The target is a DUF2622 domain-containing protein from Salmonella enterica.

Target sequence: MAKYIVRVELHGADDPEPYEVLHKFMLKYGFLKSLPVDGGDYPLPTAEYYIEHDSFDEISFYAHSSASVATAGIRMGFEILFSELKSVTLETTPPSPPQTIRC

Starting nanobody, numbered sequentially along the chain: QVQLVESGGGLVQAGGSLRLSCAASGSNFKVLDMGWYRQAPGKQREVVATSLPRGITYYADSVKGRFTISRDNDKNTVDLQMNNLKPEDTADYYCRAFVRLSRGNYEDYWGQGTQVTVSS

Predicted complex (target, then binder):
């Protein structure tokens, strides 16, 4: 399986609703809003998702379908960036020591 | 090319039921991302329910538990069973098909719509 970070930008989205629809569909397709590191989940930066999958063609379709649904009621464009990962490091802005995270 | 024809709309009293049907032609139906959307007067079009390949479904929170989407790959139809209808469900209902032809090349097809009116 390959590992991907997928970033979706919805053009002209001043309201949060298109991104809320996007998030629901990305989750239904198996995308995560967090990284599964050290057996736990770390939140990803806004509008970024993680997925492990055998087929880039399928995740490309899933992300495009999700963005298309999110923007179908509004005449908005979108852009999607796919990054296949060799390794992943997440750094957060903690006010306190990192929490224990479980898978 | 995909052509979509909706049917089943009409006038119904609150608490009643309707079944919408969307017939698709002109493409390999089982690979289509199918859905029902609605648009009430003065509002933006919104997703109601989707039926994705491999049996994945989605429902808007406002219809969850009341509406059921179903797909028939033999008849090339996607149906929306709408139960316990409310006046706020009054809208034009549209069938949509979405398909990937190749990387970065997607097609988006809409039906002409069918009107649902729910009276109090």
């Amino acid at each position: 399986m390959a590992k991907y970070i997928v970033r979706v930008e919805l053009h002209g989205a001043d309201d949060p609703e298109p991104y809320e629809v996007l998030h629901k569909f990305m989750l239904k397709y198996g995308f995560l809003k967090s990284l599964p590191v050290d057996g736990g989940d770390y939140p990803l930066p806004t509008a970024e998702y993680y997925i492990e999958h055998d087929s880039f063609d399928e995740i490309s379709f899933y992300a495009h379908s999700s963005a298309s649904v999110a923007t179908a009621g509004i005449r908005m464009g979108f852009e999607i960036l796919f990054s296949e990962l060799k390794s992943v490091t997440l750094e957060t802005t903690p006010p306190s020591p990192p929490q224990t995270i479980r898978c | 090319q995909v052509q979509l024809v909706e049917s089943g709309g009409g006038l119904v009293q609150a608490g009643g039921s309707l079944r919408l049907s969307c017939a698709a032609s002109g493409s390999n139906f089982k690979v289509l991302d199918m859905g029902w959307y609605r648009q009430a007067p003065g509002k933006q079009r919104e997703v109601v329910a989707t039926s994705l390949p491999r049996g994945i479904t989605y429902y808007a929170d406002s219809v969850k538990g009341r509406f059921t989407i179903s797909r028939d790959n033999d008849k090339n139809t996607v149906d929306l069973q709408m139960n316990n209808l409310k006046p706020e469900d009054t809208a034009d209902y549209y069938c949509r098909a979405f398909v990937r032809l190749s990387r970065g090349n997607y097609e988006d097809y809409w039906g002409q719509g069918t009107q649902v009116t729910v009276s109090s």

All structures and binding outcomes here come from computation, not from measurement.

The first variant makes two binder edits, F29→K in CDR1 and T57→A in CDR2. The starting nanobody has no reliable pose, so neither old residue has known contacts. Together, the edits shift predicted binding to the target very favorably, and the variant becomes the parent sequence. Neither new residue touches the target consistently, so contacts do not explain the gain.

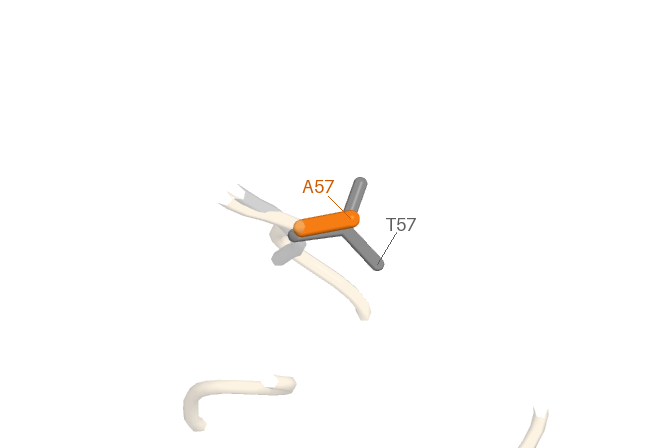
T57→A, with the old binder overlaid on the new pose and no target residue near enough to draw; close-ups show old side chains gray, new ones orange and target residues blue. The close-ups each come from a single predicted structure, whose polar contacts are dashed; the text counts only contacts that most of the models share.

Next come K30→D in CDR1 and P53→R in CDR2. Binder K30 rests on target F61, while P53 lies against target Y29, Y62 and S65 and hydrogen-bonds to Y29 through its backbone. The double substitution sharply reduces predicted affinity and is dropped. D30 has no steady contact, and R53 trades the proline's contacts for target F61 and a salt bridge to target E58. Losing the snug proline may be the cause, though the charge reversal could contribute.

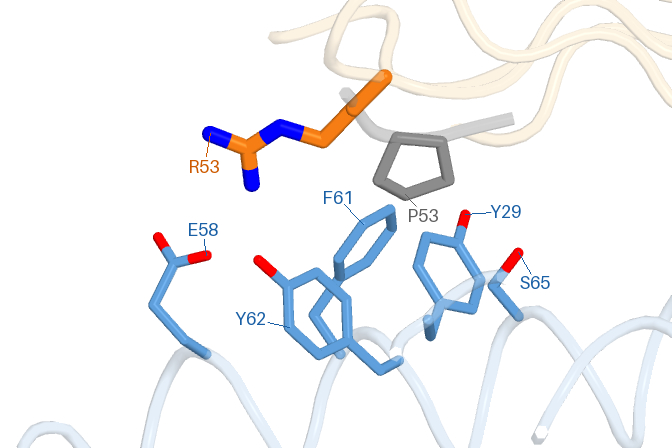
P53→R with target Y29, E58, F61, Y62 and S65.

K30→Y removes the lysine on target F61, and R54→E replaces a CDR2 arginine on target Y62. In this variant the modelled interaction is preserved, and the parent sequence stays. Y30 makes no lasting contact, while E54 touches target Y29 and Y62 and hydrogen-bonds to the latter. Either both positions are tolerant or the effects cancel.

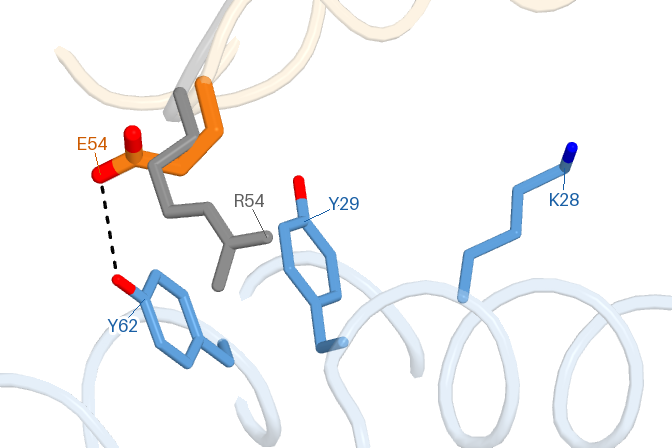
R54→E with target K28, Y29 and Y62.

L32→Q changes a CDR1 leucine that sits against target F61. Placed in the parent sequence, it shifts predicted binding very unfavorably and is discarded. Q32 still reaches F61, but binder K30, D33 and L52 lose contacts, and new polar bonds elsewhere do not compensate. A polar amide probably suits this aromatic surface less well than leucine does.

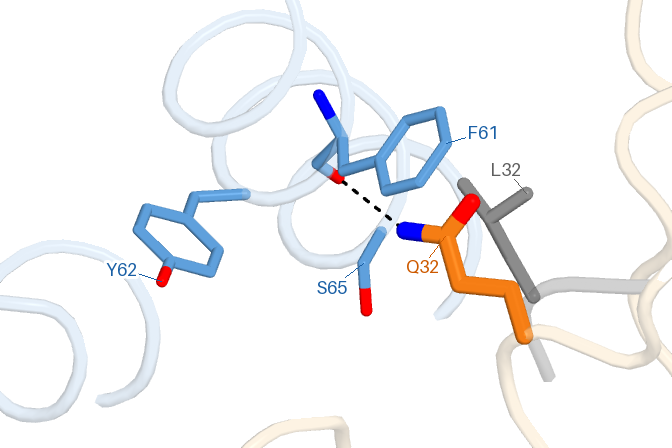
L32→Q with target F61, Y62 and S65.

L52→P in CDR2 is paired with F98→D in CDR3. Binder L52 covers target F25 and V69, and F98 lies along target H64, S65 and S68. The substitutions greatly reduce computed affinity and are not kept. P52 touches only target Y29, D98 has just a hydrogen bond to target H64, and neighboring binder P53 loses several contacts. Two hydrophobic anchors appear to go at once, so their shares cannot be separated.

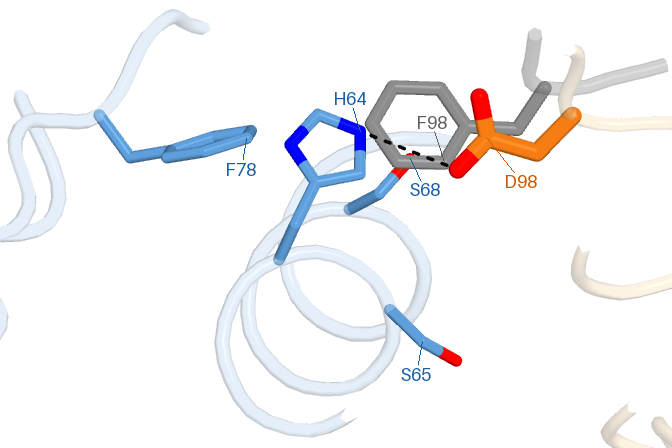
F98→D with target H64, S65, S68 and F78.

Y58→H replaces a CDR2 tyrosine on target F25 and V69. In this variant the predicted interaction is strengthened, and it becomes the parent sequence. H58 touches the same two residues. The smaller ring may fit more comfortably, but the contacts show no clear cause.

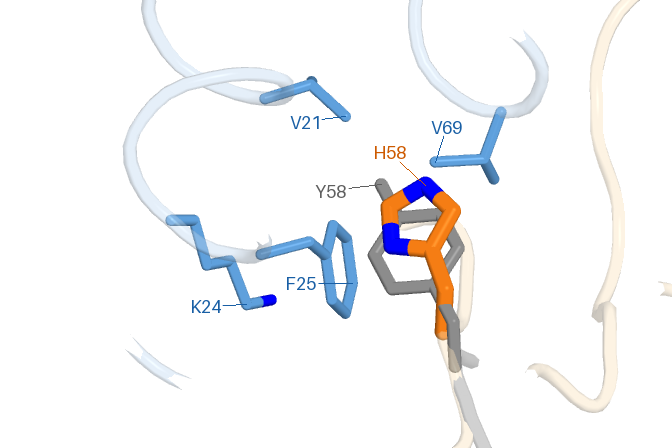
Y58→H with target V21, K24, F25 and V69.

The next edits are N28→F and Y106→F. Binder N28 in CDR1 has no stable contact, while Y106 in CDR3 leans on target H64 and hydrogen-bonds to target S60. The pair leaves modelled binding about where it was and is not adopted. F28 also stays out of the interface, and F106 keeps H64 without the hydrogen bond, which suggests that the hydroxyl adds little.

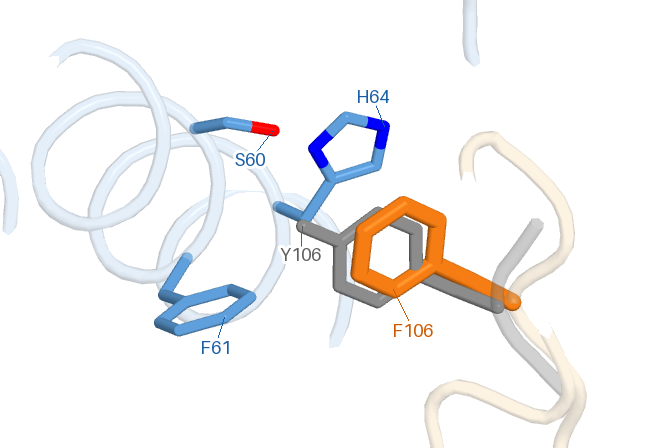
Y106→F with target S60, F61 and H64.

R96→N and R100→L remove two CDR3 arginines. Binder R96 hydrogen-bonds to target S68 and touches A72, while R100 forms a salt bridge with target D57 and contacts F61. The substitutions reduce predicted affinity severely and are rejected. The variant has no dependable pose. Leucine cannot pair with aspartate and asparagine has a shorter reach, so either edit could be responsible.

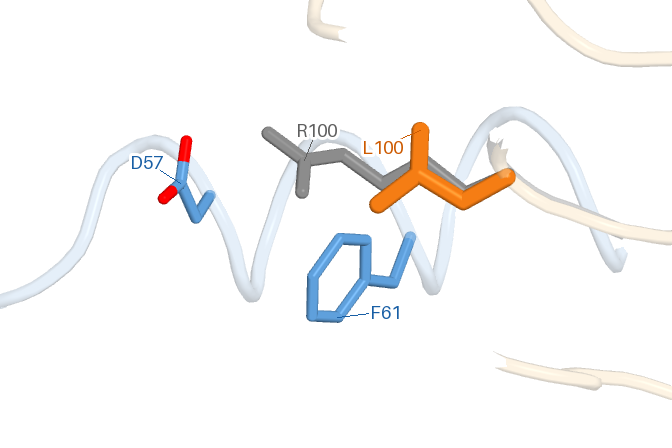
R100→L with target D57 and F61, overlaid on the parent sequence's pose.

L32→K and P53→K put lysines where the binder's leucine meets target F61 and its proline meets target Y29, Y62 and S65. The computed interaction is much weakened, and the parent sequence is retained. No convincing pose emerges. As with the earlier edits at these positions, polar side chains seem poor replacements for nonpolar ones on this largely aromatic surface.

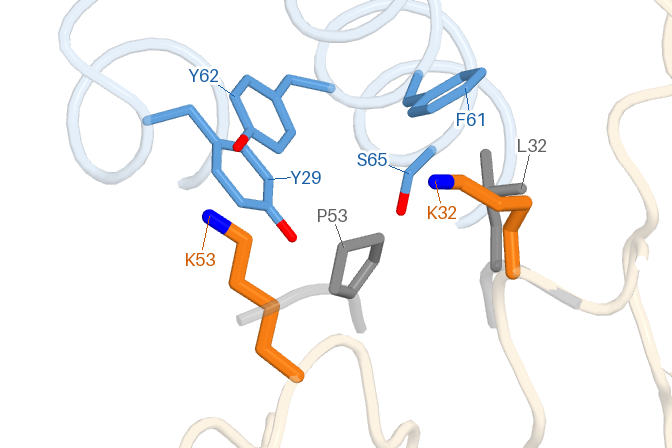
P53→K and L32→K with target Y29, F61, Y62 and S65, overlaid on the parent sequence's pose.

F98→D is now tried alone, removing the ring that lies on target H64, S65 and S68. It shifts predicted binding strongly for the worse and is dropped. The model no longer settles on a pose, so this edit is damaging even without L52→P. A short, charged side chain presumably cannot cover the helix as phenylalanine does.

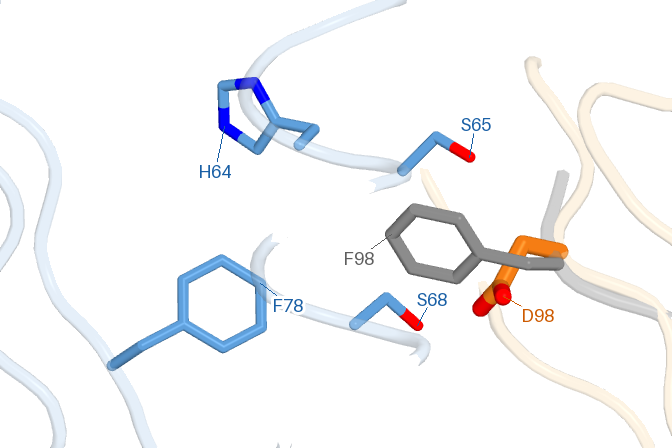
F98→D with target H64, S65, S68 and F78, overlaid on the parent sequence's pose.

F98→T changes the same ring, together with R54→V at the arginine on target Y62. The substitutions cut expected affinity steeply and are not carried forward. Again the pose is uncertain. Position 54 accepted glutamate earlier, so the lost ring is the likelier cause, although valine is not tested alone.

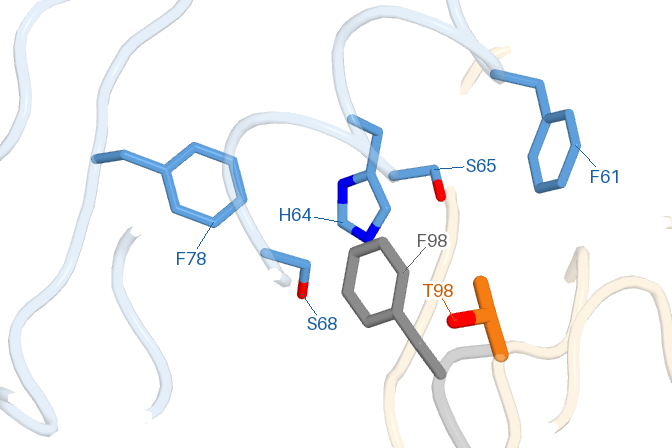
F98→T with target F61, H64, S65, S68 and F78.

D33→N neutralizes a CDR1 aspartate that touches and hydrogen-bonds to target S65. In this variant the predicted interaction is preserved, and the parent sequence stands. N33 keeps those contacts and adds a hydrogen bond to the S65 backbone. Binder L32 and P53 gain contacts while R96, F98 and R100 each lose one, so the changes may balance.

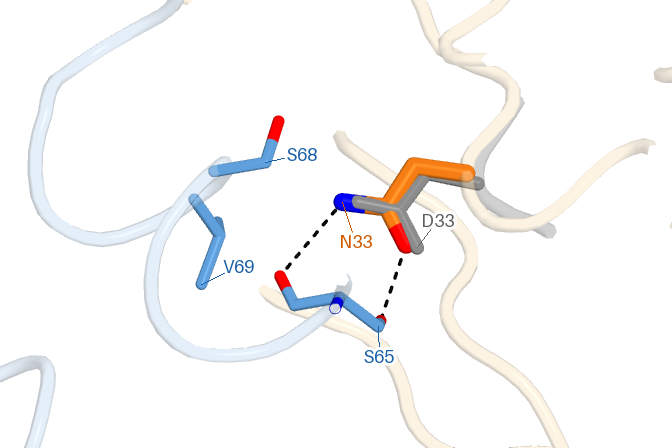
D33→N with target S65, S68 and V69.

I56→L alters a CDR2 residue nestled against target F25, K28 and Y29. It shifts computed binding favorably and joins the parent sequence. L56 keeps the same partners. Binder L32 now reaches target S65, D33 bonds to S68 and H58 meets V21, while a few contacts lapse, including a salt bridge from binder R103 to target D57. Leucine's different branching may let the binder seat better.

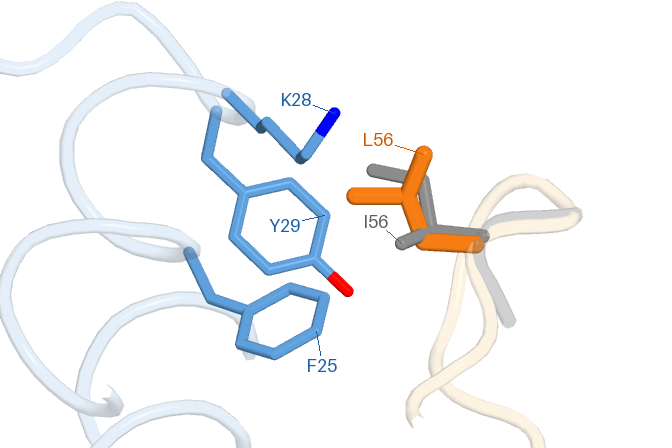
I56→L with target F25, K28 and Y29.

K30→R exchanges the lysine on target F61 for another cation. The substitution is about neutral for predicted affinity and is not adopted. R30 keeps F61 and forms a salt bridge with target D57. That bridge may add little here because it is exposed, or because binder R100 already pairs with D57.

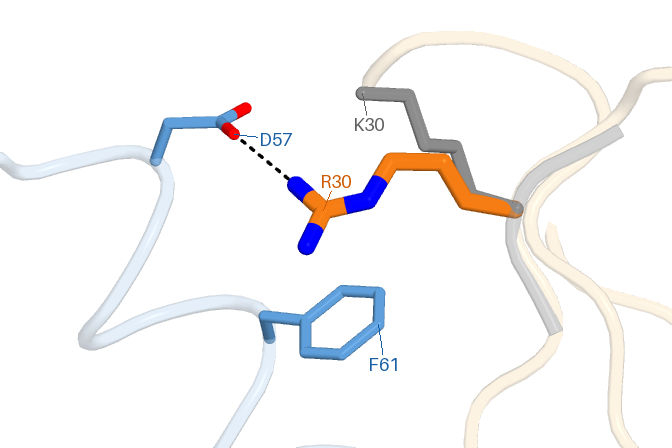
K30→R with target D57 and F61.

D33→Q is combined with R100→K. Binder D33 now hydrogen-bonds to target S65 and S68, and R100 pairs with target D57 and touches F61. The modelled interaction is greatly weakened, and both edits are left behind. Q33 bonds only to the S65 backbone, and K100 hardly reaches D57. Either loss of polar contact could account for the result.

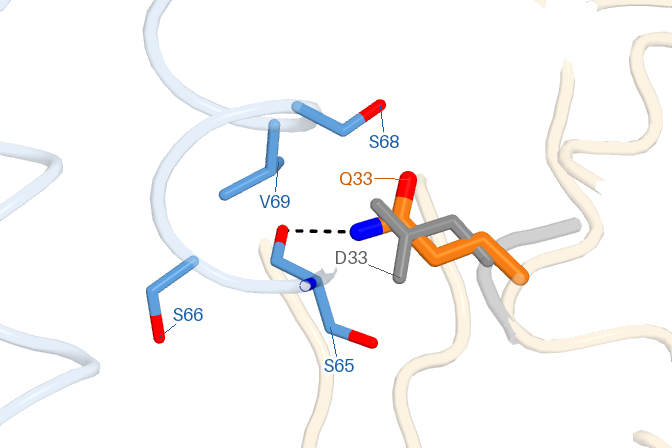
D33→Q with target S65, S66, S68 and V69.

Y106→F returns on its own, at the tyrosine that touches target H64 and bonds to S60. It leaves predicted binding essentially unchanged, and the parent sequence keeps its tyrosine. F106 still rests on H64, again suggesting that the hydroxyl is dispensable.

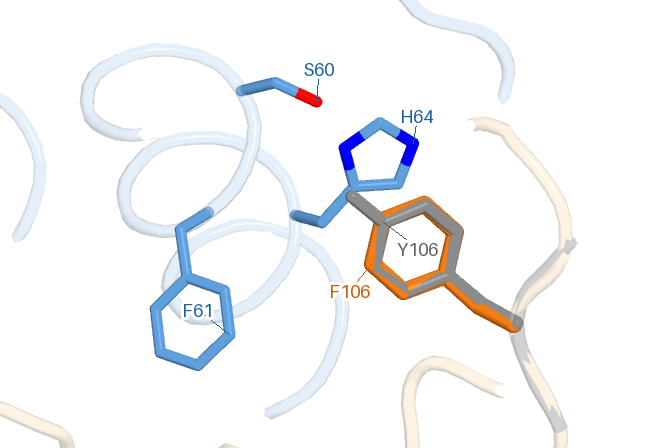
Y106→F with target S60, F61 and H64.

D33→Q is also tried singly, replacing the aspartate bonded to target S65 and S68. The substitution greatly reduces computed affinity and is discarded. Q33 touches S65 and bonds to its backbone, but loses the aspartate's hydrogen bonds. Since asparagine was tolerated, the extra methylene seems a likelier problem than the lost charge. This edit could by itself explain the earlier result with R100→K.

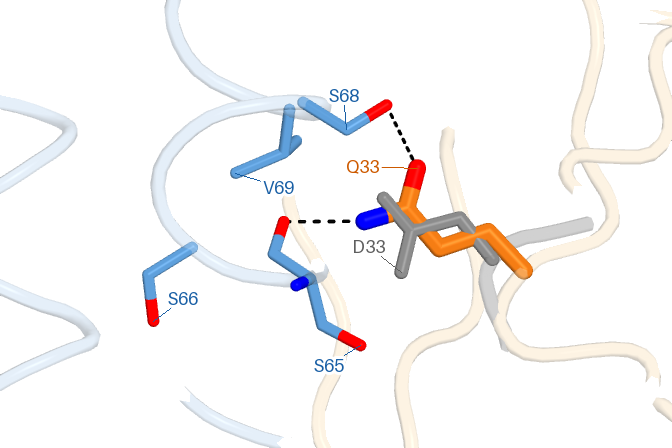
D33→Q with target S65, S66, S68 and V69.

K30→R and D33→N now come together, changing the lysine on target F61 and the aspartate on target S65 and S68. The predicted interaction is strengthened, and this variant becomes the parent sequence. R30 bridges to target D57, and N33 bonds to both the side chain and backbone of S65. A like-charge approach between binder K64 and target K24 also disappears. Each edit was neutral alone, though D33→N was tested before I56→L, so the gain may depend on the pairing or on that background.

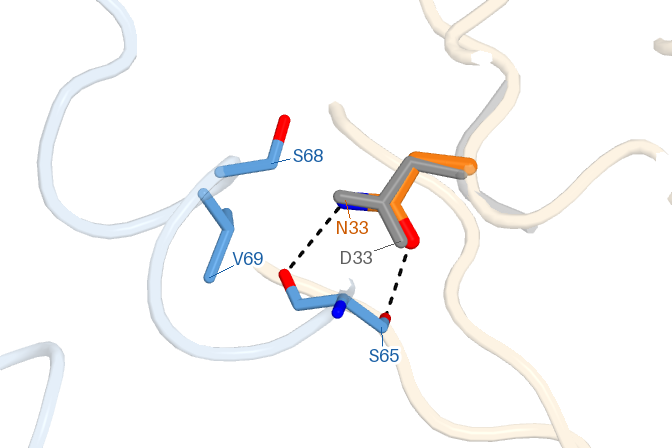
D33→N with target S65, S68 and V69.

L52→K replaces the leucine lying on target F25, Y29 and V69. Placed in the parent sequence, it shifts predicted binding very unfavorably and is rejected. The variant has no reliable pose, probably because a charge is costly to bury in this hydrophobic patch.

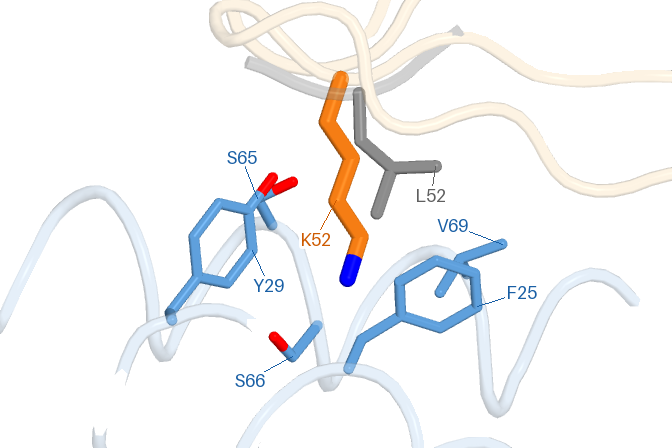
L52→K with target F25, Y29, S65, S66 and V69, overlaid on the parent sequence's pose.

The best design overall carries F29→K, K30→R, D33→N, I56→L, T57→A and Y58→H. Its interface is confidently modelled, and it is predicted to bind far better than the starting nanobody.

Final sequence: QVQLVESGGGLVQAGGSLRLSCAASGSNKRVLNMGWYRQAPGKQREVVATSLPRGLAHYADSVKGRFTISRDNDKNTVDLQMNNLKPEDTADYYCRAFVRLSRGNYEDYWGQGTQVTVSS

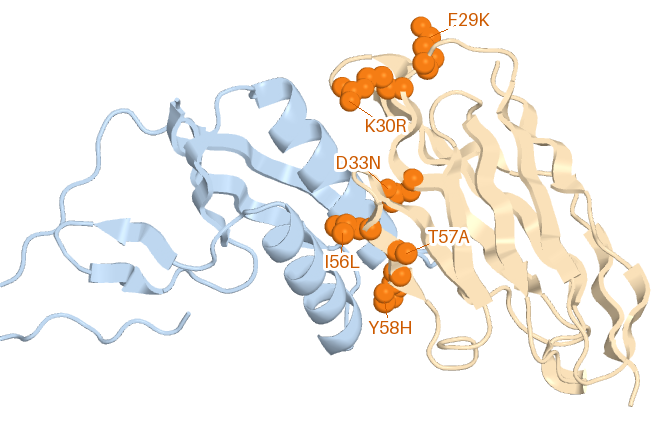
The final complex, with the target pale blue, the binder pale orange and side chains that differ from the start as orange spheres.

The predictions favor a binder that covers this target's helical face with well-fitted nonpolar side chains. Target F25, Y29 and V69 take leucine at binder 52, flanked by leucine at 56 and histidine at 58. Target F61, Y62, H64, S65 and S68 are covered by binder L32, P53 and F98, and every variant that replaces one of these three, or L52, fares much worse. Among polar contacts, target S65 favors a short hydrogen-bonding residue at binder 33, asparagine or aspartate, and target D57 is met by arginines at binder 30 and 100. Binder 28, 54 and the hydroxyl of Y106 appear more forgiving. The predictions argue against polar or charged residues at the hydrophobic anchors, lengthening position 33 to glutamine, removing binder R96 and R100 together, and counting on one new salt bridge to improve binding.